The target was the ElaA protein from Aliiglaciecola.

Target sequence: MDYCFYSFADLNLSQLYQILRLRQQVFMLEQKSFYEDIDNLDQQAQHLCVISADKQLMAYARLRFIEQLEPKTAYAKIERVVVDPNARGKKLAAKMMDKLLEHAAAEFGITQCSLSAQVDVADFYAKWGFKACGDVYDDGGIDHVDMELRRDI

Starting minibinder sequence: QSLEERIAELSKQAAAILEKHGVDYKSLEPNEETVLLMRKNFYKFNSEEDKVIMRLIVAMYKKMNQ

All structures here were computed rather than measured, so every effect on binding is a prediction.

Trial 1 made V58E in helix 3 of the starting design, the first parent, where Val58 rested against target Ile110. Predicted binding was reduced, and the change was dropped. The variant could not be placed reliably on the target. A charged carboxylate was probably a poor partner for the hydrocarbon side chain of Ile110.

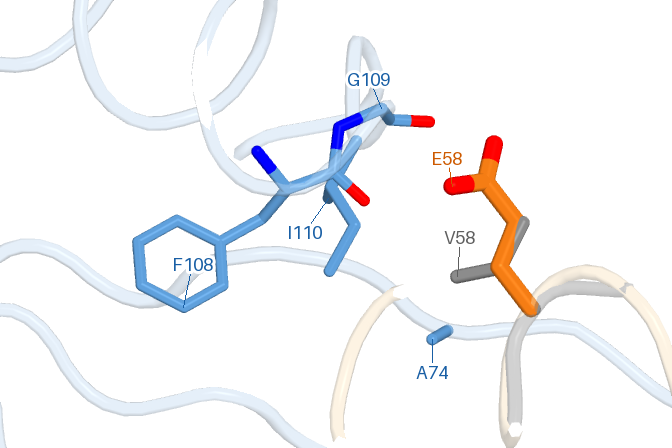
V58E overlaid on the parent's pose, with the old side chain in gray, the new one in orange, and target Ala74, Phe108, Gly109 and Ile110 in blue. Dashes in these pictures mark polar contacts in a single prediction; the discussion ignores those that don't recur across predictions.

Trial 2 reversed a charge in helix 3 with D50K. Binder Asp50 had formed a hydrogen bond with target Gln46. Predicted affinity was much lower, so Asp50 stayed. No dependable binding pose emerged. Lysine is longer than aspartate and its charged tip cannot accept a hydrogen bond, either of which may have made it a poor fit beside Gln46.

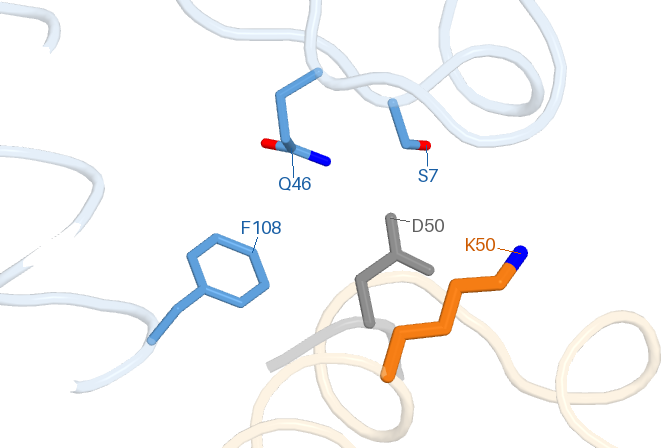
D50K with target Ser7, Gln46 and Phe108.

Trial 3 introduced V35Y in helix 2, where binder Val35 only grazed target Glu67. The predicted effect was strongly negative, and the parent was kept. The variant's position on the target was uncertain, so no new contacts explained the result. A large aromatic ring may not have fitted the space that held valine.

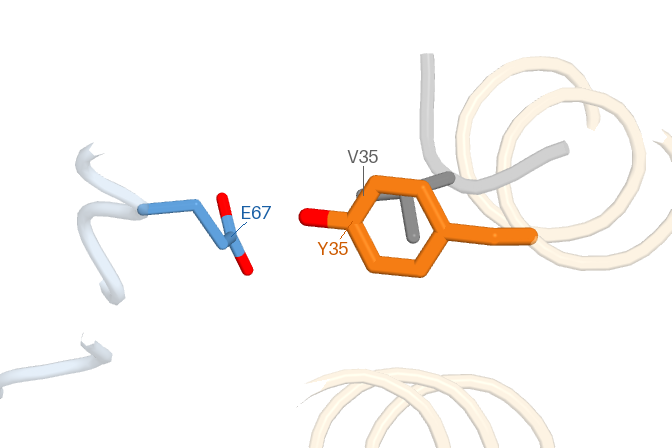
V35Y with target Glu67.

Trial 4 tested S47F in helix 3. Binder Ser47 had made hydrogen bonds to target Ser7 and Asp10 through both its backbone and its hydroxyl. Predicted binding was improved, and this variant became the parent. Phe47 kept the backbone bonds and laid its ring against target Phe5, Gln46 and His103. The added packing apparently outweighed the loss of the hydroxyl's bonds and of the nearby bond from binder Asp50 to target Gln46.

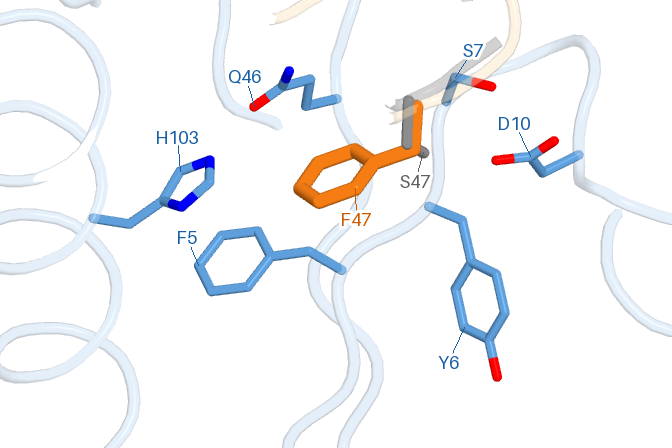
S47F with target Phe5, Tyr6, Ser7, Asp10, Gln46 and His103.

Trial 5 made R55K in helix 3. Binder Arg55 had held target Glu107 by a salt bridge and a hydrogen bond to its backbone, while leaning on target Phe108. The variant was predicted to bind more weakly and was set aside. Lys55 retained only the Phe108 contact. Although the charge was conserved, both links to Glu107 were gone, which likely accounted for the decline.

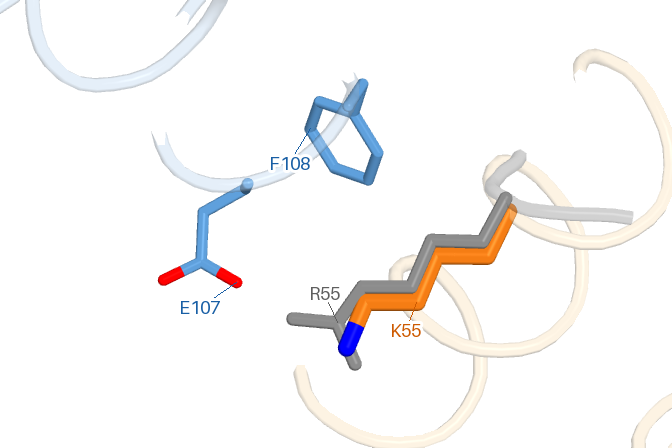
R55K with target Glu107 and Phe108.

Trial 6 combined R39N+K51I+R55N+Y61D. In helix 2, binder Arg39 had bonded to the backbone of target Phe65 and formed a salt bridge with Glu67. In helix 3, Lys51 and Arg55 had engaged target Glu107 and Phe108, and Tyr61 had lain against target Glu67, Lys72 and Thr73. Predicted binding was greatly reduced, and none of the changes was kept. The complex had no reliable arrangement. Removing three positive charges and adding a negative one near two target glutamates was plausibly unfavorable, but no single change could be blamed.

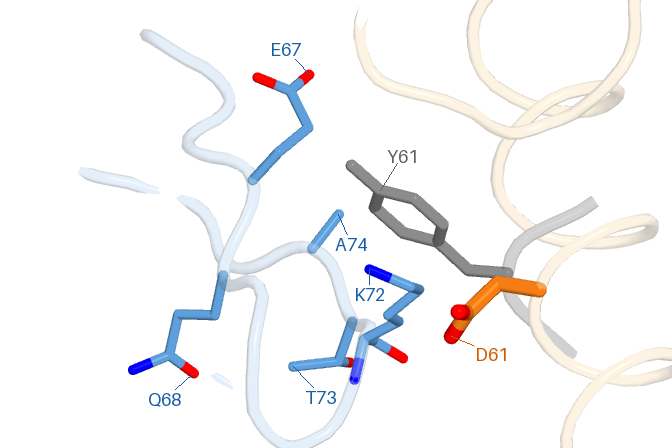
Y61D overlaid on the parent's pose, with target Glu67, Gln68, Lys72, Thr73 and Ala74.

Trial 7 made Y61K alone, replacing the binder ring that covered target Glu67, Lys72 and Thr73. This change was expected to reduce affinity sharply, so Tyr61 remained. The modeling did not settle on a trustworthy pose. Lysine could in principle have paired with Glu67, but it offered less nonpolar surface and would have brought a like charge near target Lys72.

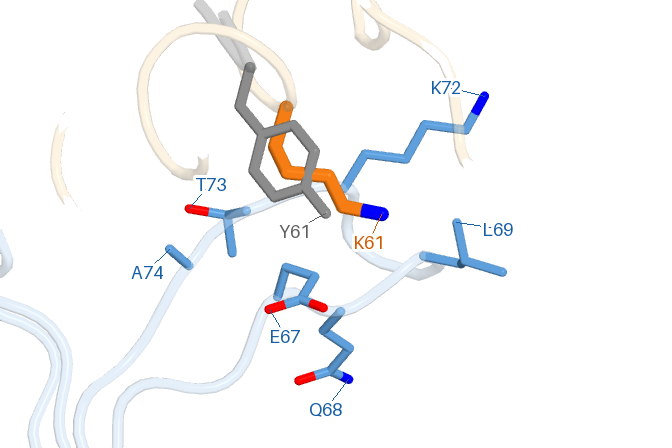
Y61K with target Glu67, Gln68, Leu69, Lys72, Thr73 and Ala74.

Trial 8 placed V23I in a binder loop, where Val23 had no lasting contact with the target. Predicted binding was essentially unchanged, and the parent stood. Ile23 found no steady partner either, so its extra carbon probably had little bearing on the interface.

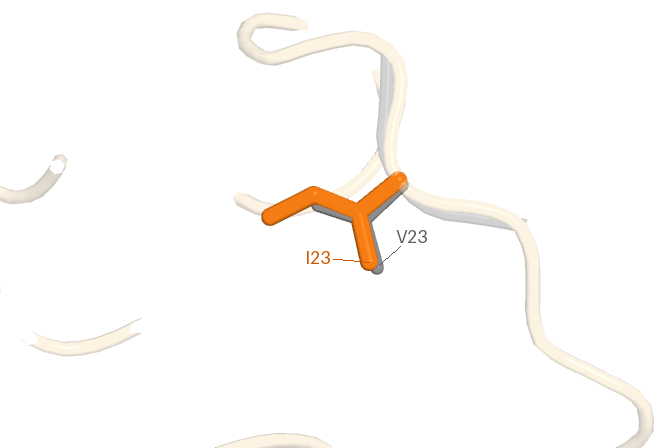
V23I, with no target residue close enough to be drawn.

Trial 9 tried Y61L, again replacing the binder tyrosine that lay on target Glu67, Lys72 and Thr73. Predicted affinity was higher, and Leu61 joined Phe47 in the parent. The leucine kept those contacts and added target Ala74, while binder Ile57 came to rest on Glu67. A compact, branched hydrophobic side chain may have let helix 3 sit more snugly. The site evidently did not require an aromatic ring.

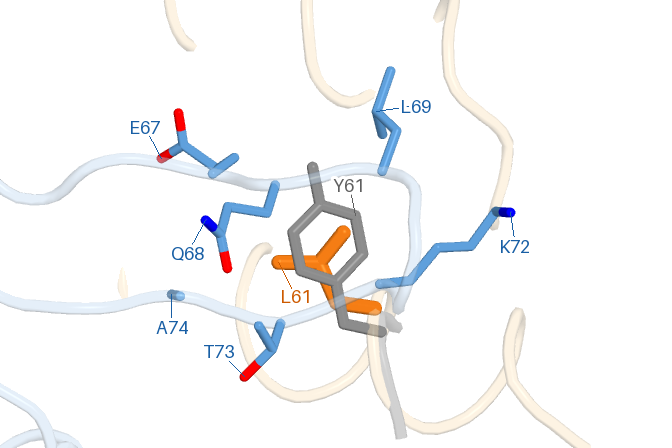
Y61L with target Glu67, Gln68, Leu69, Lys72, Thr73 and Ala74.

Trial 10 made R55K in the new parent, whose Arg55 still touched target Phe108 and both the side chain and backbone of Glu107. Predicted affinity was about the same, and arginine was retained. Lys55 lost the backbone hydrogen bond but kept the Phe108 contact and, unlike in trial 5, the salt bridge. That contrast suggested that the charge pair was the more valuable link to Glu107.

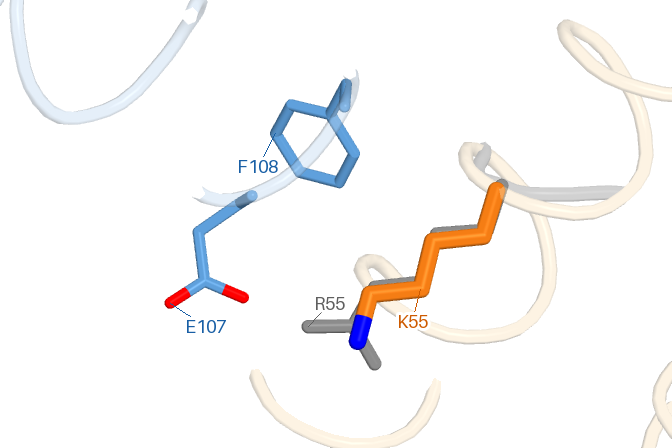
R55K with target Glu107 and Phe108.

Trial 11 introduced D50Q. In this parent, binder Asp50 only brushed target Ser7 and Gln46. The predicted effect was positive, and the change was carried forward. Gln50 packed against Ser7 and restored the hydrogen bond to Gln46 that had disappeared in trial 4. Its longer, neutral side chain probably reached where aspartate no longer did, with an amide able to donate and accept hydrogen bonds. The earlier lysine result suggested that length alone was not enough.

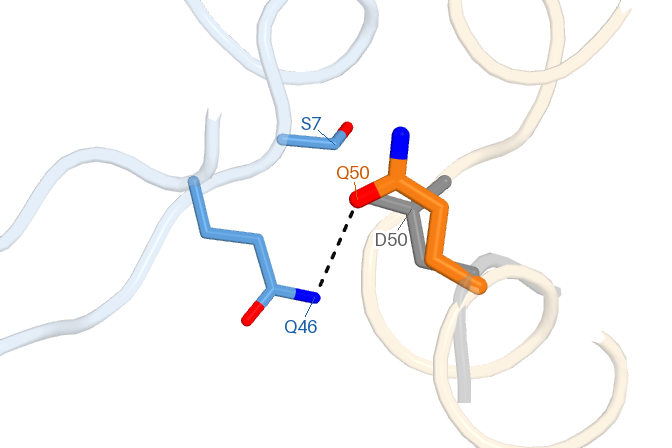
D50Q with target Ser7 and Gln46.

Trial 12 combined E32G+K44F+F45S+F47W. In helix 2, binder Glu32 had rested on target Leu69, and Lys44 had skimmed target Ala9. The backbone of loop residue Phe45 had bonded to target Ser7, while binder Phe47 had covered target Phe5, Gln46 and His103. The variant was predicted to bind far more weakly and was discarded. Trp47 preserved the contacts of phenylalanine, and Phe44 remained marginal, but Gly32 hardly reached Leu69 and Ser45 lost the backbone bond. Binder Gln50 also lost its bond to Gln46, and Lys51 its packing on target Glu107. New contacts from binder Val35 to target Glu67 and Leu69, and from binder Met54 to target Ile110, did not compensate. The binder may have shifted, or glycine may have loosened helix 2, but the individual effects could not be separated.

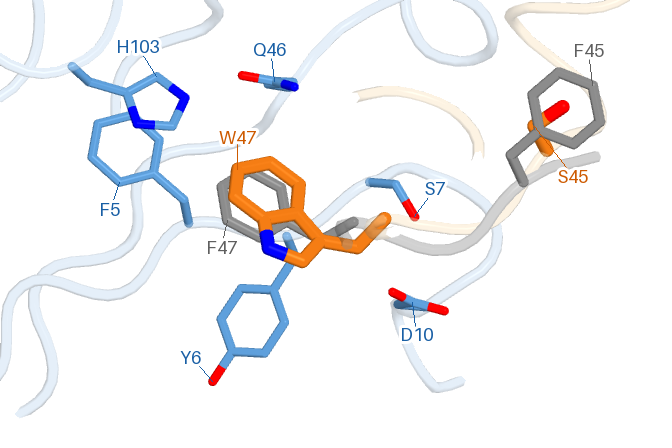
F47W+F45S with target Phe5, Tyr6, Ser7, Asp10, Gln46 and His103.

Trial 13 applied R55K to the parent carrying Gln50, in which Arg55 had the same ties to target Glu107 and Phe108 as before. The predicted effect was roughly neutral, leaving the parent in place. Lys55 lay against both residues and formed the salt bridge without the backbone bond. As in trial 10, lysine seemed an adequate substitute when it paired with the glutamate.

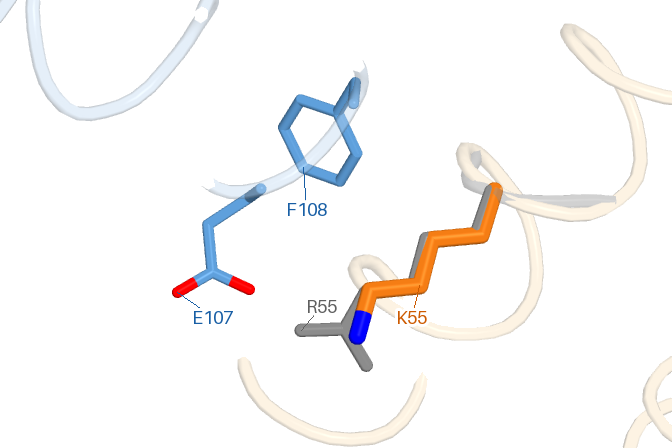
R55K with target Glu107 and Phe108.

Trial 14 tested R55N, putting a short, neutral amide in place of the binder arginine that gripped target Glu107 and touched Phe108. Predicted affinity was lower, and Arg55 stayed. Asn55 kept the hydrogen bond to the Glu107 backbone and the Phe108 contact, but could not form a salt bridge. Binder Lys51 gained one with Glu107, while binder Gln50 lost its packing on target Ser7. Together with the lysine trials, this pointed to a salt bridge from position 55 itself as the feature that mattered.

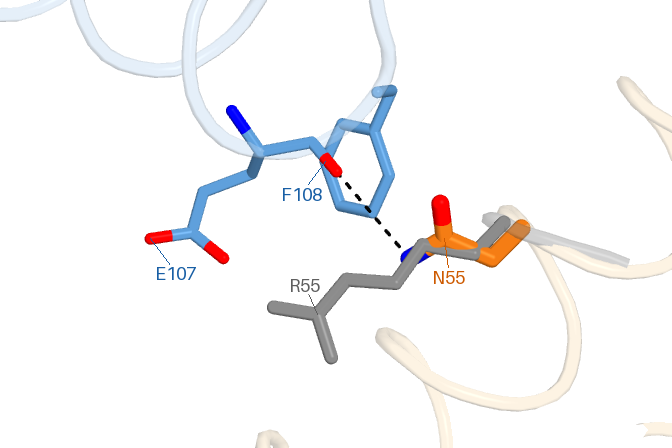
R55N with target Glu107 and Phe108.

Trial 15 combined R39L+F42E+F45Y+Q50W. Binder Arg39 had engaged target Phe65 and Glu67, and Phe42 had lain on target Gln44. Binder Phe45 and Gln50 had both contacted target Ser7, with Gln50 also bonding to Gln46. Predicted binding was severely reduced, and the set was dropped. With no credible pose, the cause remained open. Candidates included the loss of arginine's polar bonds, a charge replacing the ring at position 42, and crowding by tryptophan at position 50.

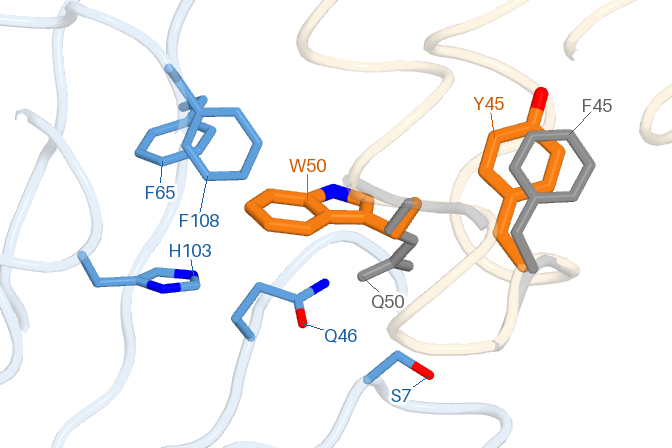
Q50W+F45Y with target Ser7, Gln46, Phe65, His103 and Phe108.

Trial 16 made V23I in the current parent, where loop residue Val23 still had no persistent target contact. Predicted affinity was effectively unchanged, and valine was kept. Ile23 likewise formed no stable contact, consistent with a conservative change outside the interface.

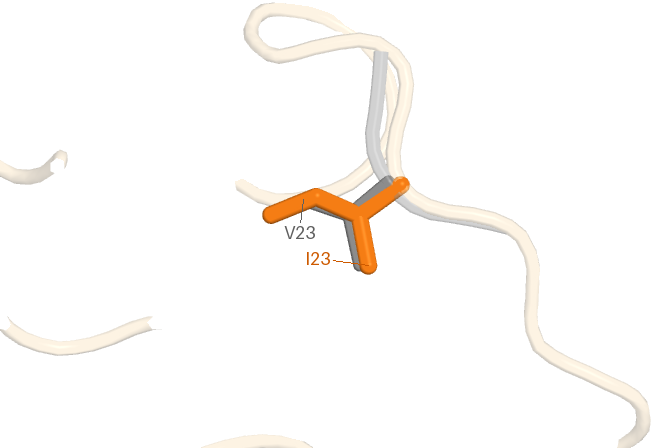
V23I, with no target residue near enough to appear.

Trial 17 combined A16E+V35I+F47M+M60F. Binder Ala16 in helix 1 and Met60 in helix 3 had no regular target partners, and Val35 lightly touched target Glu67. Phe47 had packed against target Phe5, Gln46 and His103, with backbone bonds to Ser7 and Asp10. The variant was predicted to bind more tightly and became the parent. Met47 lay against target Phe5, Tyr6 and Gln46 and kept the Asp10 bond, giving up His103 and the Ser7 bond. Glu16 and Phe60 made no steady target contacts, and Ile35 stayed peripheral. Elsewhere, binder Lys51 gained a salt bridge to target Glu107, and Arg55 lost its packing on target Phe108. Flexible methionine may have followed the surface better, or the other changes may have steadied the binder, but none was tested alone.

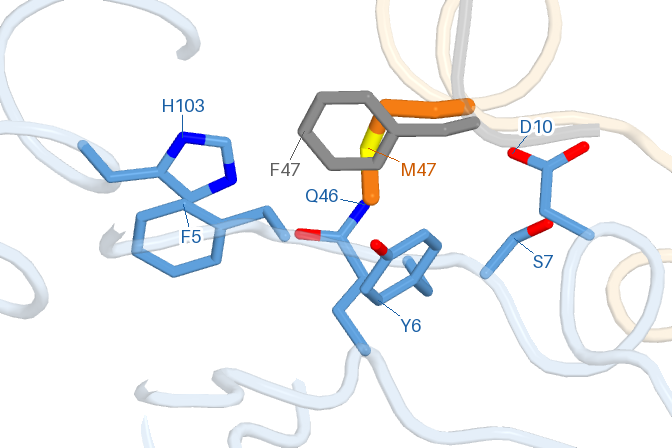
F47M with target Phe5, Tyr6, Ser7, Asp10, Gln46 and His103.

The best design overall came from trial 17. It carried A16E+V35I+S47M+D50Q+M60F+Y61L relative to the start, and its predicted affinity was far higher, with a confidently modeled interface.

Final sequence: QSLEERIAELSKQAAEILEKHGVDYKSLEPNEETILLMRKNFYKFNMEEQKVIMRLIVAFLKKMNQ

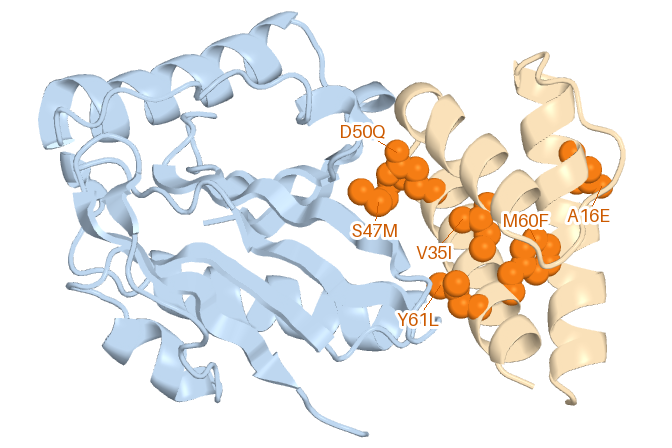
The whole final complex, with the target in pale blue, the binder in pale orange and the side chains that differ from the start as orange spheres.

The predictions favored a binder that met ElaA through helices 2 and 3, pairing hydrophobic packing with well-placed polar bonds. In helix 3, they favored a sizable nonpolar side chain at position 47, phenylalanine or methionine, against target Phe5 and Gln46, and a neutral glutamine at 50 to bond with Gln46. Position 55 did best with a positive side chain that formed a salt bridge to target Glu107, which arginine did more consistently than lysine. Valine suited position 58 beside target Ile110, and leucine suited 61 against target Glu67 and Lys72 through Ala74.

Other contacts persisted without being tested singly. Binder Arg39 held target Phe65 and Glu67, binder Phe42 and Tyr43 lay on target Gln44 and Gln43, binder Lys51 and Met54 met target Phe108, and binder Met64 and Asn65 met target Lys72. The predictions argued against glutamate at binder position 58, lysine at 50 or 61, tyrosine at 35 and asparagine at 55, and against the combinations that replaced several established interface residues at once.